Nanobody replacements at a strand and helix site on TonB

This site on the bacterial protein TonB mixes greasy and charged chemistry. Valines sit among acidic side chains on its strands, and a short loop leads to a helix where more valines lie between arginine and lysines. A binder has to cover the nonpolar patches without stranding the charges beside them.

The target sequence is: MQHAFHRALNVAAIAAAMALSQPVFAGNPIKRVDPVYPAEAARAGTTGYVEVEYSVGPDGKVTDVSVVDAKPGRVFVAAAVKAVKQWEFAPGESHGKVKLEFKL

The starting nanobody is: QVQLQESGGGLVQAGGSLRLSCAASGSISGMDLIDWDRQAPGKQRELVATIFSLGITNYADSVKGRFTISRDNAKNTVYLQMNSLKPEDTAVYYCNAYEVLDDVRGLDYWGQGTQVTVSS

Modelled complex:
């Protein structure tokens, strides 16, 4: 008498779904554009930083930039975001994070 | 266009607490950062606190450990919790929001201000 039909649990399907959700981190950019130092900040001797996160599309171009931290306030934000939006990476979707220093 | 309105100011004794609110007429979830600034009579405007789109905060040294900035995107509101208030905190407090555009300058949105007076 055989009635022990064990349904195999698809544990692999659960693990595969979790693995597919993990981000791919970008390496170094193949094209890096430096931010333009804001003229008012340069005249005032103001220094600081901007830290951003960014997404890289399948073509290696930056698609989204989010400001994580900046000091002082908004002084360098536009310059940093504009520069990073022009960066290019190797093809393949990925994500990155960078802190841009503004020193005179 | 986003309009900002501060509230919650008033007179308080030293050591007391106040919570300021900055209500926006539109969504604040798309702003790159939101600041609280203050200006005391006869002094230059001073940056007090910043909250960034991903939730990281920054504070002036003079208020660090006493003030907390926070936001509620569902209510389009930013808060400044001010504890252990000192007479030196007496000022008009302004909220402002900043949105980066594709050009060199972004868009600024400013509130009208709310008076905070701390008596000894």
């Amino acid at each position: 008498m055989q009635h022990a039909f064990h349904r195999a649990l698809n544990v692999a399907a659960i693990a595969a779904a979790m693995a597919l959700s993990q981000p791919v981190f970008a390496g170094n950019p193949i094209k890096r554009v430096d931010p333009v130092y804001p003229a008012e900040a340069a005249r005032a001797g103001t220094t600081g930083y901007v830290e951003v996160e960014y997404s890289v599309g399948p073509d290696g171009k930056v698609t989204d930039v989010s400001v994580v931290d900046a000091k002082p306030g908004r002084v360098f934000v536009a310059a940093a975001v504009k520069a990073v939006k022009q960066w290019e990476f190797a093809p393949g979707e990925s994500h990155g994070k960078v802190k841009l220093e503004f020193k005179l | 266009q986003v309009q900002l309105q501060e509230s919650g100011g008033g007179l308080v004794q030293a050591g007391g607490s106040l919570r300021l609110s900055c209500a926006a007429s539109g969504s604040i979830s798309g702003m790159d950062l939101i600041d609280w600034d203050r200006q005391a009579p006869g002094k230059q405007r001073e940056l007090v606190a910043t909250i960034f789109s991903l939730g990281i905060t920054n504070y002036a040294d003079s208020v660090k450990g006493r003030f907390t900035i926070s936001r509620d995107n569902a209510k389009n509101t930013v808060y400044l919790q001010m504890n252990s208030l000192k007479p030196e905190d007496t000022a008009v407090y302004y909220c402002n929001a900043y949105e980066v555009l594709d050009d060199v300058r972004g868009l600024d949105y400013w509130g009208q201000g709310t008076q905070v007076t701390v008596s000894s």

Numbering runs sequentially along each chain and follows no antibody scheme. All structures here are computer models, and the binding outcomes are predicted from them, not measured. Each mutant is made from and compared with the reference, meaning the best design so far. Replacements always refer to the binder.

V100P alters a CDR3 valine that rests against V81 on the target helix. As long as V100P is included, the binder is predicted to fall far short of the reference. The model finds no reliable placement for it. Proline restricts the backbone and removes an amide hydrogen, which may distort the loop.

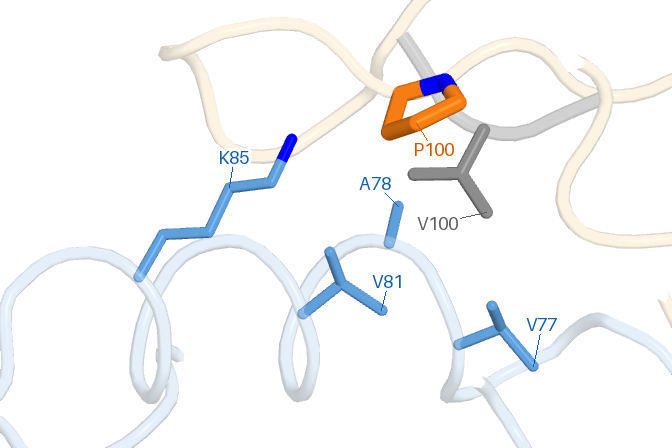
V100P beside target V77, A78, V81 and K85, with the old side chain in gray, the new one in orange and target residues in blue. The close-ups each come from a single predicted structure, whose polar contacts are dashed; a bond that most other predictions lack is treated as absent in the text.

D108Q replaces a CDR3 aspartate that forms a salt bridge with target R74. With this replacement, predicted affinity decreases, and the binding geometry becomes uncertain. Glutamine can hydrogen bond but has no charge, so the loss of the ion pair is the likely cost.

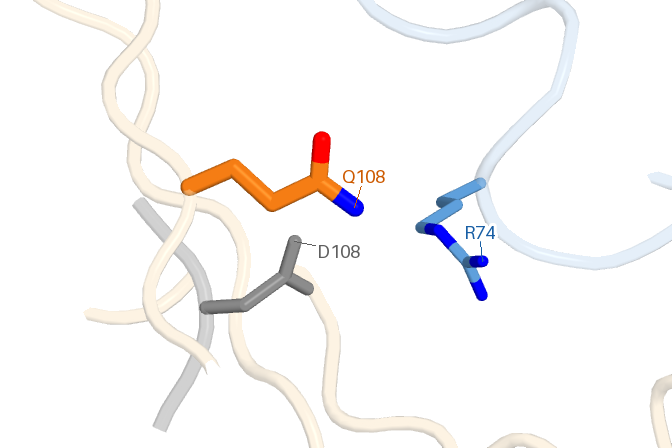
D108Q with target R74.

D32R changes a CDR1 aspartate that only grazes target V67. The D32R variant is predicted to be a much weaker binder than the reference, with no dependable pose. So light a contact does not explain this, though a long cation may be hard to accommodate beside a nonpolar patch.

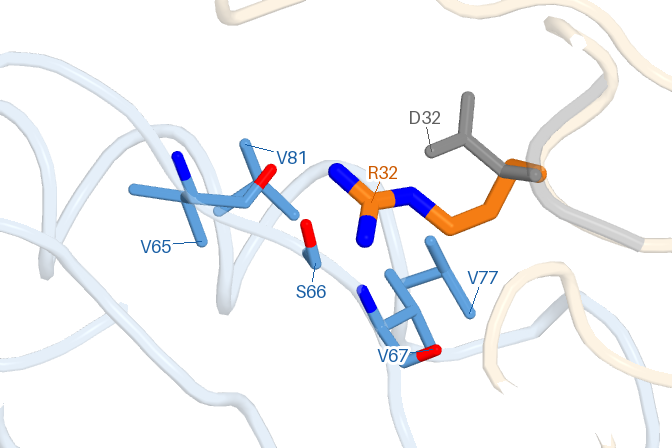
D32R overlaid on the reference pose, near target S66, V67, V77 and V81.

A97Y enlarges an alanine at the base of CDR3 that has no lasting contact with TonB. Against the target, A97Y makes for a far worse binder in the model, which cannot settle on a complex. The contacts offer no explanation, but the ring might crowd the nanobody's own structure.

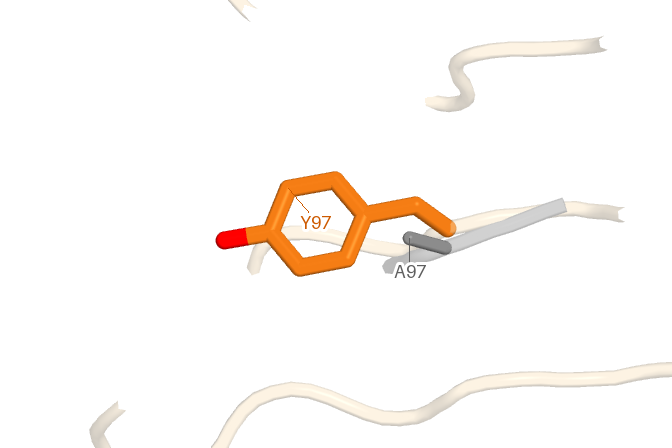
A97Y overlaid on the reference pose, with no target residue near enough to draw.

Y98F removes the hydroxyl from a CDR3 tyrosine lying against target R74 and V77. With Y98F included, the binder is expected to track the reference closely. Phenylalanine keeps the same contacts, suggesting that the ring does the work. The reference retains tyrosine.

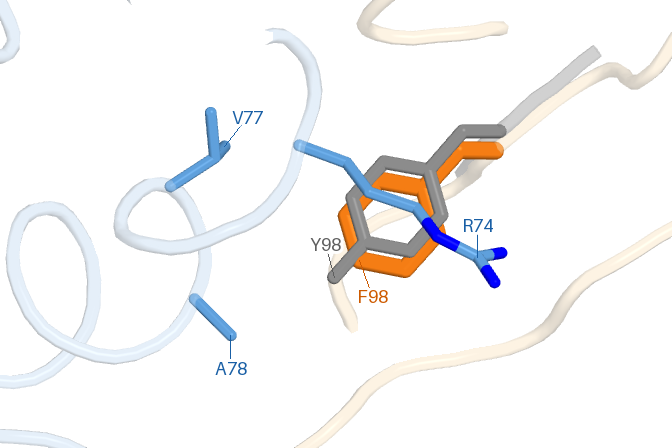
Y98F with target R74, V77 and A78.

I56Y replaces a CDR2 isoleucine that packs against target V68 and D69. In this case, affinity will probably stay put. Tyrosine still covers V68 and gains a hydrogen bond to target E53 but leaves D69, perhaps an even trade. It is not carried forward.

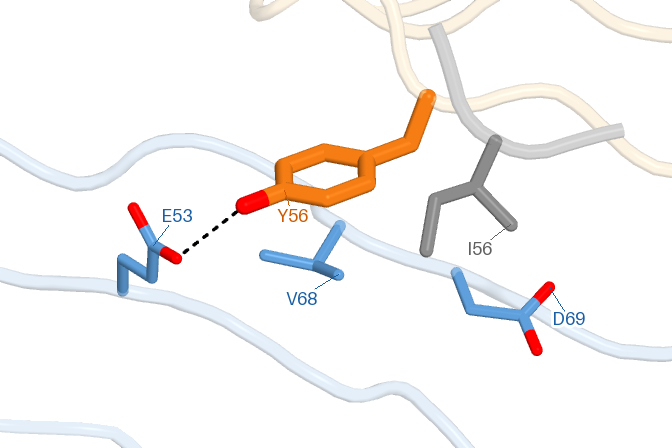
I56Y with target E53, V68 and D69.

F52L shrinks a CDR2 phenylalanine that spans the target strand from V67 to A70. The F52L variant is predicted to be a stronger binder than the reference. Leucine touches only V68 and D69, but binder L33 now reaches target G73, and framework L47 reaches target P72. The smaller side chain may let the nanobody settle closer to that loop. This mutant becomes the reference.

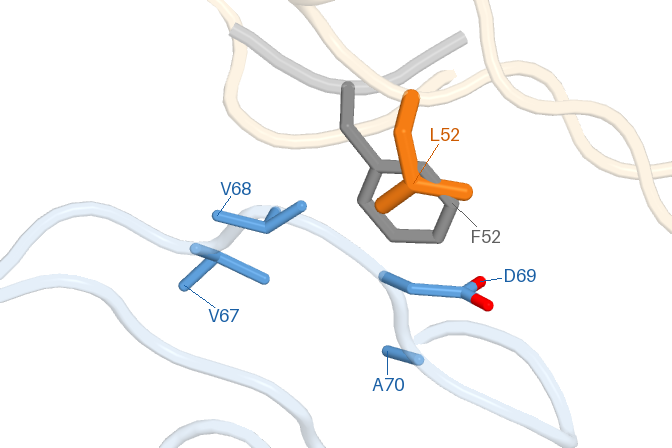
F52L with target V67, V68, D69 and A70.

T50N changes a CDR2 threonine that just brushes target G73. Against the target, T50N makes for a much worse predicted binder, and no convincing pose emerges. Asparagine is more polar and reaches farther, and it may not fit so near the target backbone.

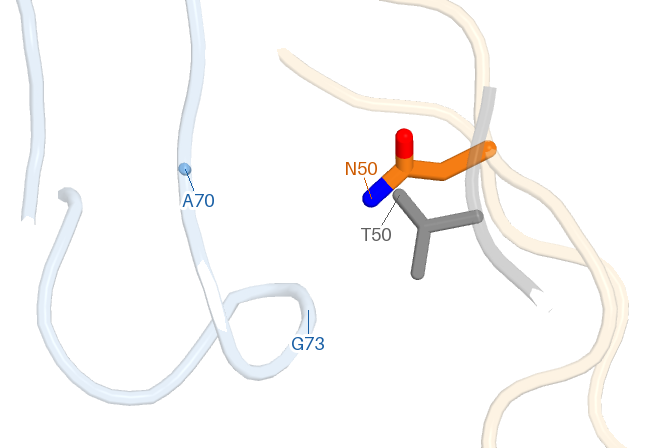
T50N with target A70 and G73.

L52G, Y98A and D108E come together. Binder L52 touches target V68 and D69, Y98 covers R74 and V77, and D108 pairs with R74. As long as all three are included, the binder is expected to trail the reference badly. Its placement is unresolved. Stripping two packing side chains while lengthening an acid could do this, but their shares cannot be separated.

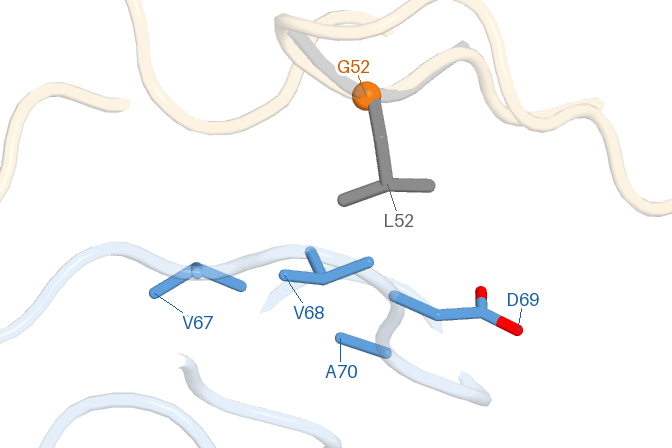
L52G overlaid on the reference pose, with target V67, V68, D69 and A70.

Y98V by itself swaps the ring over target R74 and V77 for a short, branched side chain. In that event, predicted affinity drops sharply and the model loses a trustworthy pose. Since phenylalanine is tolerated, the position seems to need a ring's reach or flat face, beyond simple hydrophobicity.

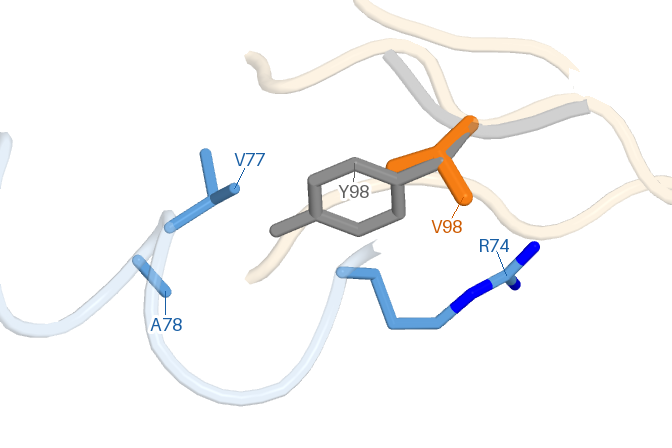
Y98V overlaid on the reference pose, with target R74, V77 and A78.

D102E lengthens a CDR3 aspartate that forms a salt bridge with target K85. The D102E variant is modelled as a stronger binder than the reference. Glutamate keeps the charge yet makes only glancing contact with K85, so the contacts do not account for the gain. The reference now carries F52L and D102E.

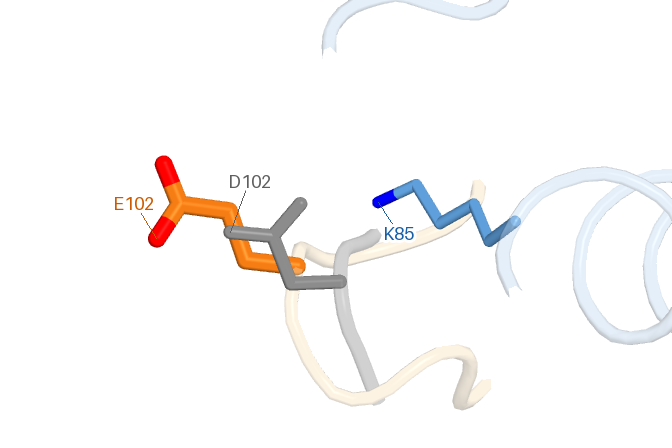
D102E with target K85.

L52H, Y98Q and D108Q put neutral polar groups in place of the leucine on target V68 and D69, the ring on R74 and V77, and an acid paired with R74. Against the target, this set makes for a far worse predicted binder, with no stable placement. D108Q is already unfavorable alone, and losing the ring probably adds to the harm. The effect of histidine is unknown.

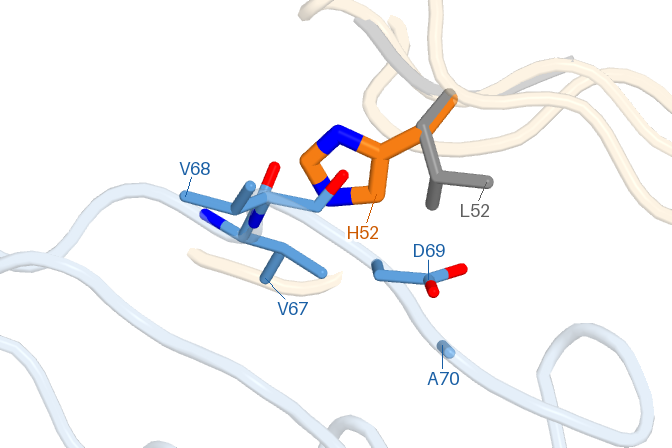
L52H overlaid on the reference pose, with target V67, V68, D69 and A70.

L33E, N58E and Y98G form the next mutant. Binder L33 lies against target G73 and R74, N58 hydrogen bonds to D69 and the A70 backbone, and Y98 covers R74 and V77. With these included, the binder is predicted to underperform the reference by a wide margin. No credible complex is found. Repulsion between binder E58 and target D69 could contribute, as could the lost packing around R74.

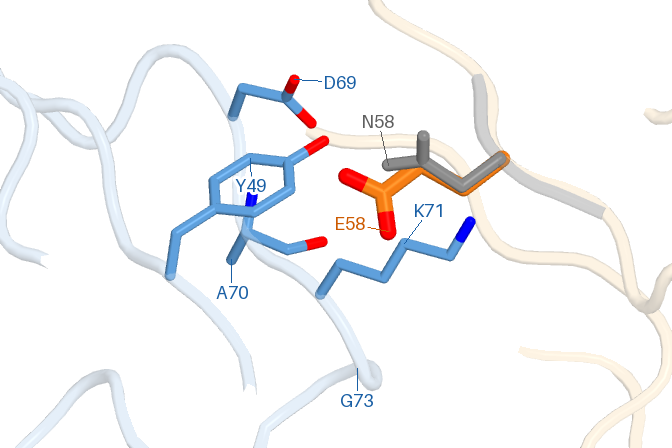
N58E overlaid on the reference pose, near target D69, A70, K71 and G73.

L52Y, N96E and Y98E alter the leucine on target V68 and D69, an asparagine hydrogen bonded to R74, and the ring on R74 and V77. With this combination, affinity will probably decrease steeply, and the pose is again in doubt. Extra acids might suit arginine in principle, but they could repel nearby binder D35 and D108, and the ring is gone. No single replacement can be blamed.

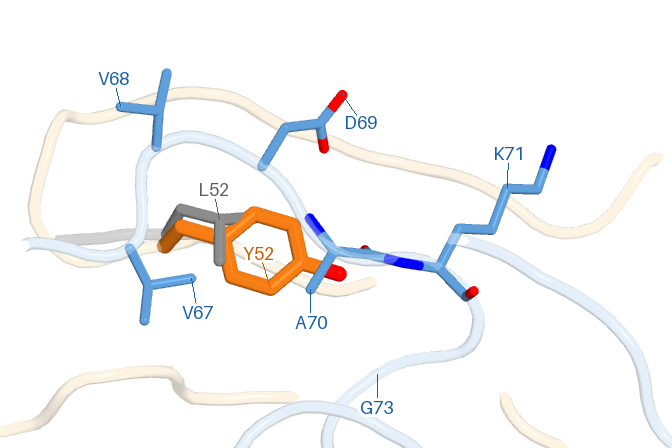
L52Y overlaid on the reference pose, along target V67 to K71 and G73.

L54R replaces a CDR2 leucine that touches target V68 in the current reference. The L54R variant is predicted to be a stronger binder. Arginine forms a salt bridge with target E53 and a hydrogen bond to S66, which likely explains the gain. Elsewhere, binder D37 pairs with target R74, D35 bonds to its backbone, and T50 closes onto G73. Binder N96 loses its hydrogen bond to R74, and D108 loses its packing there while keeping the salt bridge. L54R joins the reference.

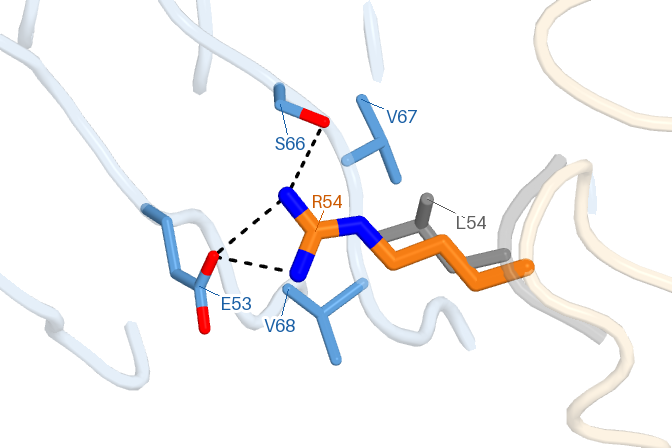
L54R with target E53, S66, V67 and V68.

N58H, Y98F and V104A are made together. Binder N58 hydrogen bonds to target D69 and the A70 backbone and touches K71, Y98 covers R74 and V77, and V104 lies against K82 and K85. Against the target, the three make for a better predicted binder, and all are kept. H58 retains D69 and K71 but not A70, F98 keeps the ring's contacts, and A104 touches only K82. Binder R54 takes over V68 from L52 and I56, and the E102 backbone gains a hydrogen bond to K85, perhaps because alanine leaves room. Y98F alone is neutral in an earlier background, but none of the three can be credited individually.

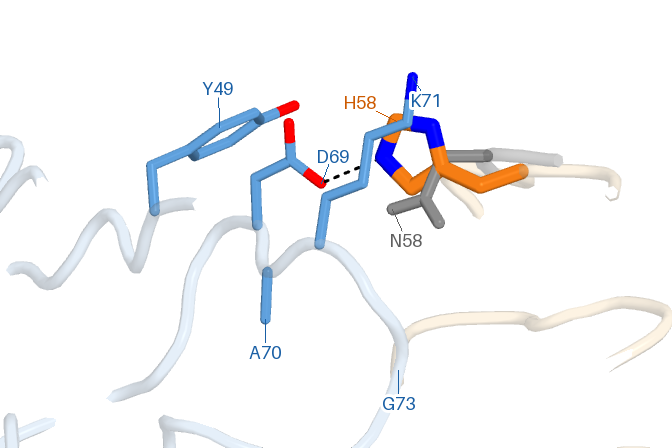
N58H near target Y49, D69, A70, K71 and G73.

The best design overall carries F52L, L54R, N58H, Y98F, D102E and V104A. It has a confidently modelled interface and is predicted to bind far better than the starting nanobody.

Its sequence is: QVQLQESGGGLVQAGGSLRLSCAASGSISGMDLIDWDRQAPGKQRELVATILSRGITHYADSVKGRFTISRDNAKNTVYLQMNSLKPEDTAVYYCNAFEVLEDARGLDYWGQGTQVTVSS

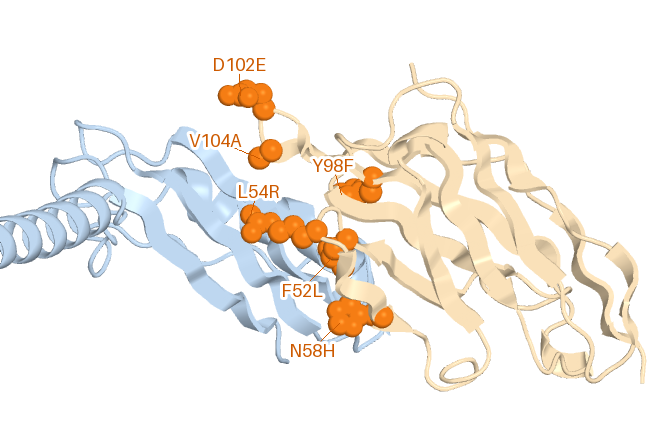
The final complex, with TonB in pale blue, the nanobody in pale orange and side chains that differ from the start as orange spheres.

The predictions favor a binder built around target R74, with acids at binder positions 35, 37 and 108 and packing from L33, F98 and W110. Of these, the aspartate at 108 and an aromatic ring at 98 have direct support from single replacements. Along the target helix, the models favor keeping valine at binder 100 against V77 and V81, and prefer glutamate to aspartate at 102 near K85.

On the target strands, they favor leucine over phenylalanine at binder 52, arginine at 54 to reach E53, and a hydrogen bonding partner for D69 at 58. Binder position 56 accepts isoleucine or tyrosine. They disfavor proline at 100, a neutral amide at 108 and loss of the ring at 98. They also disfavor arginine at 32, asparagine at 50 and tyrosine at 97, so a position with little target contact should not be assumed free to change.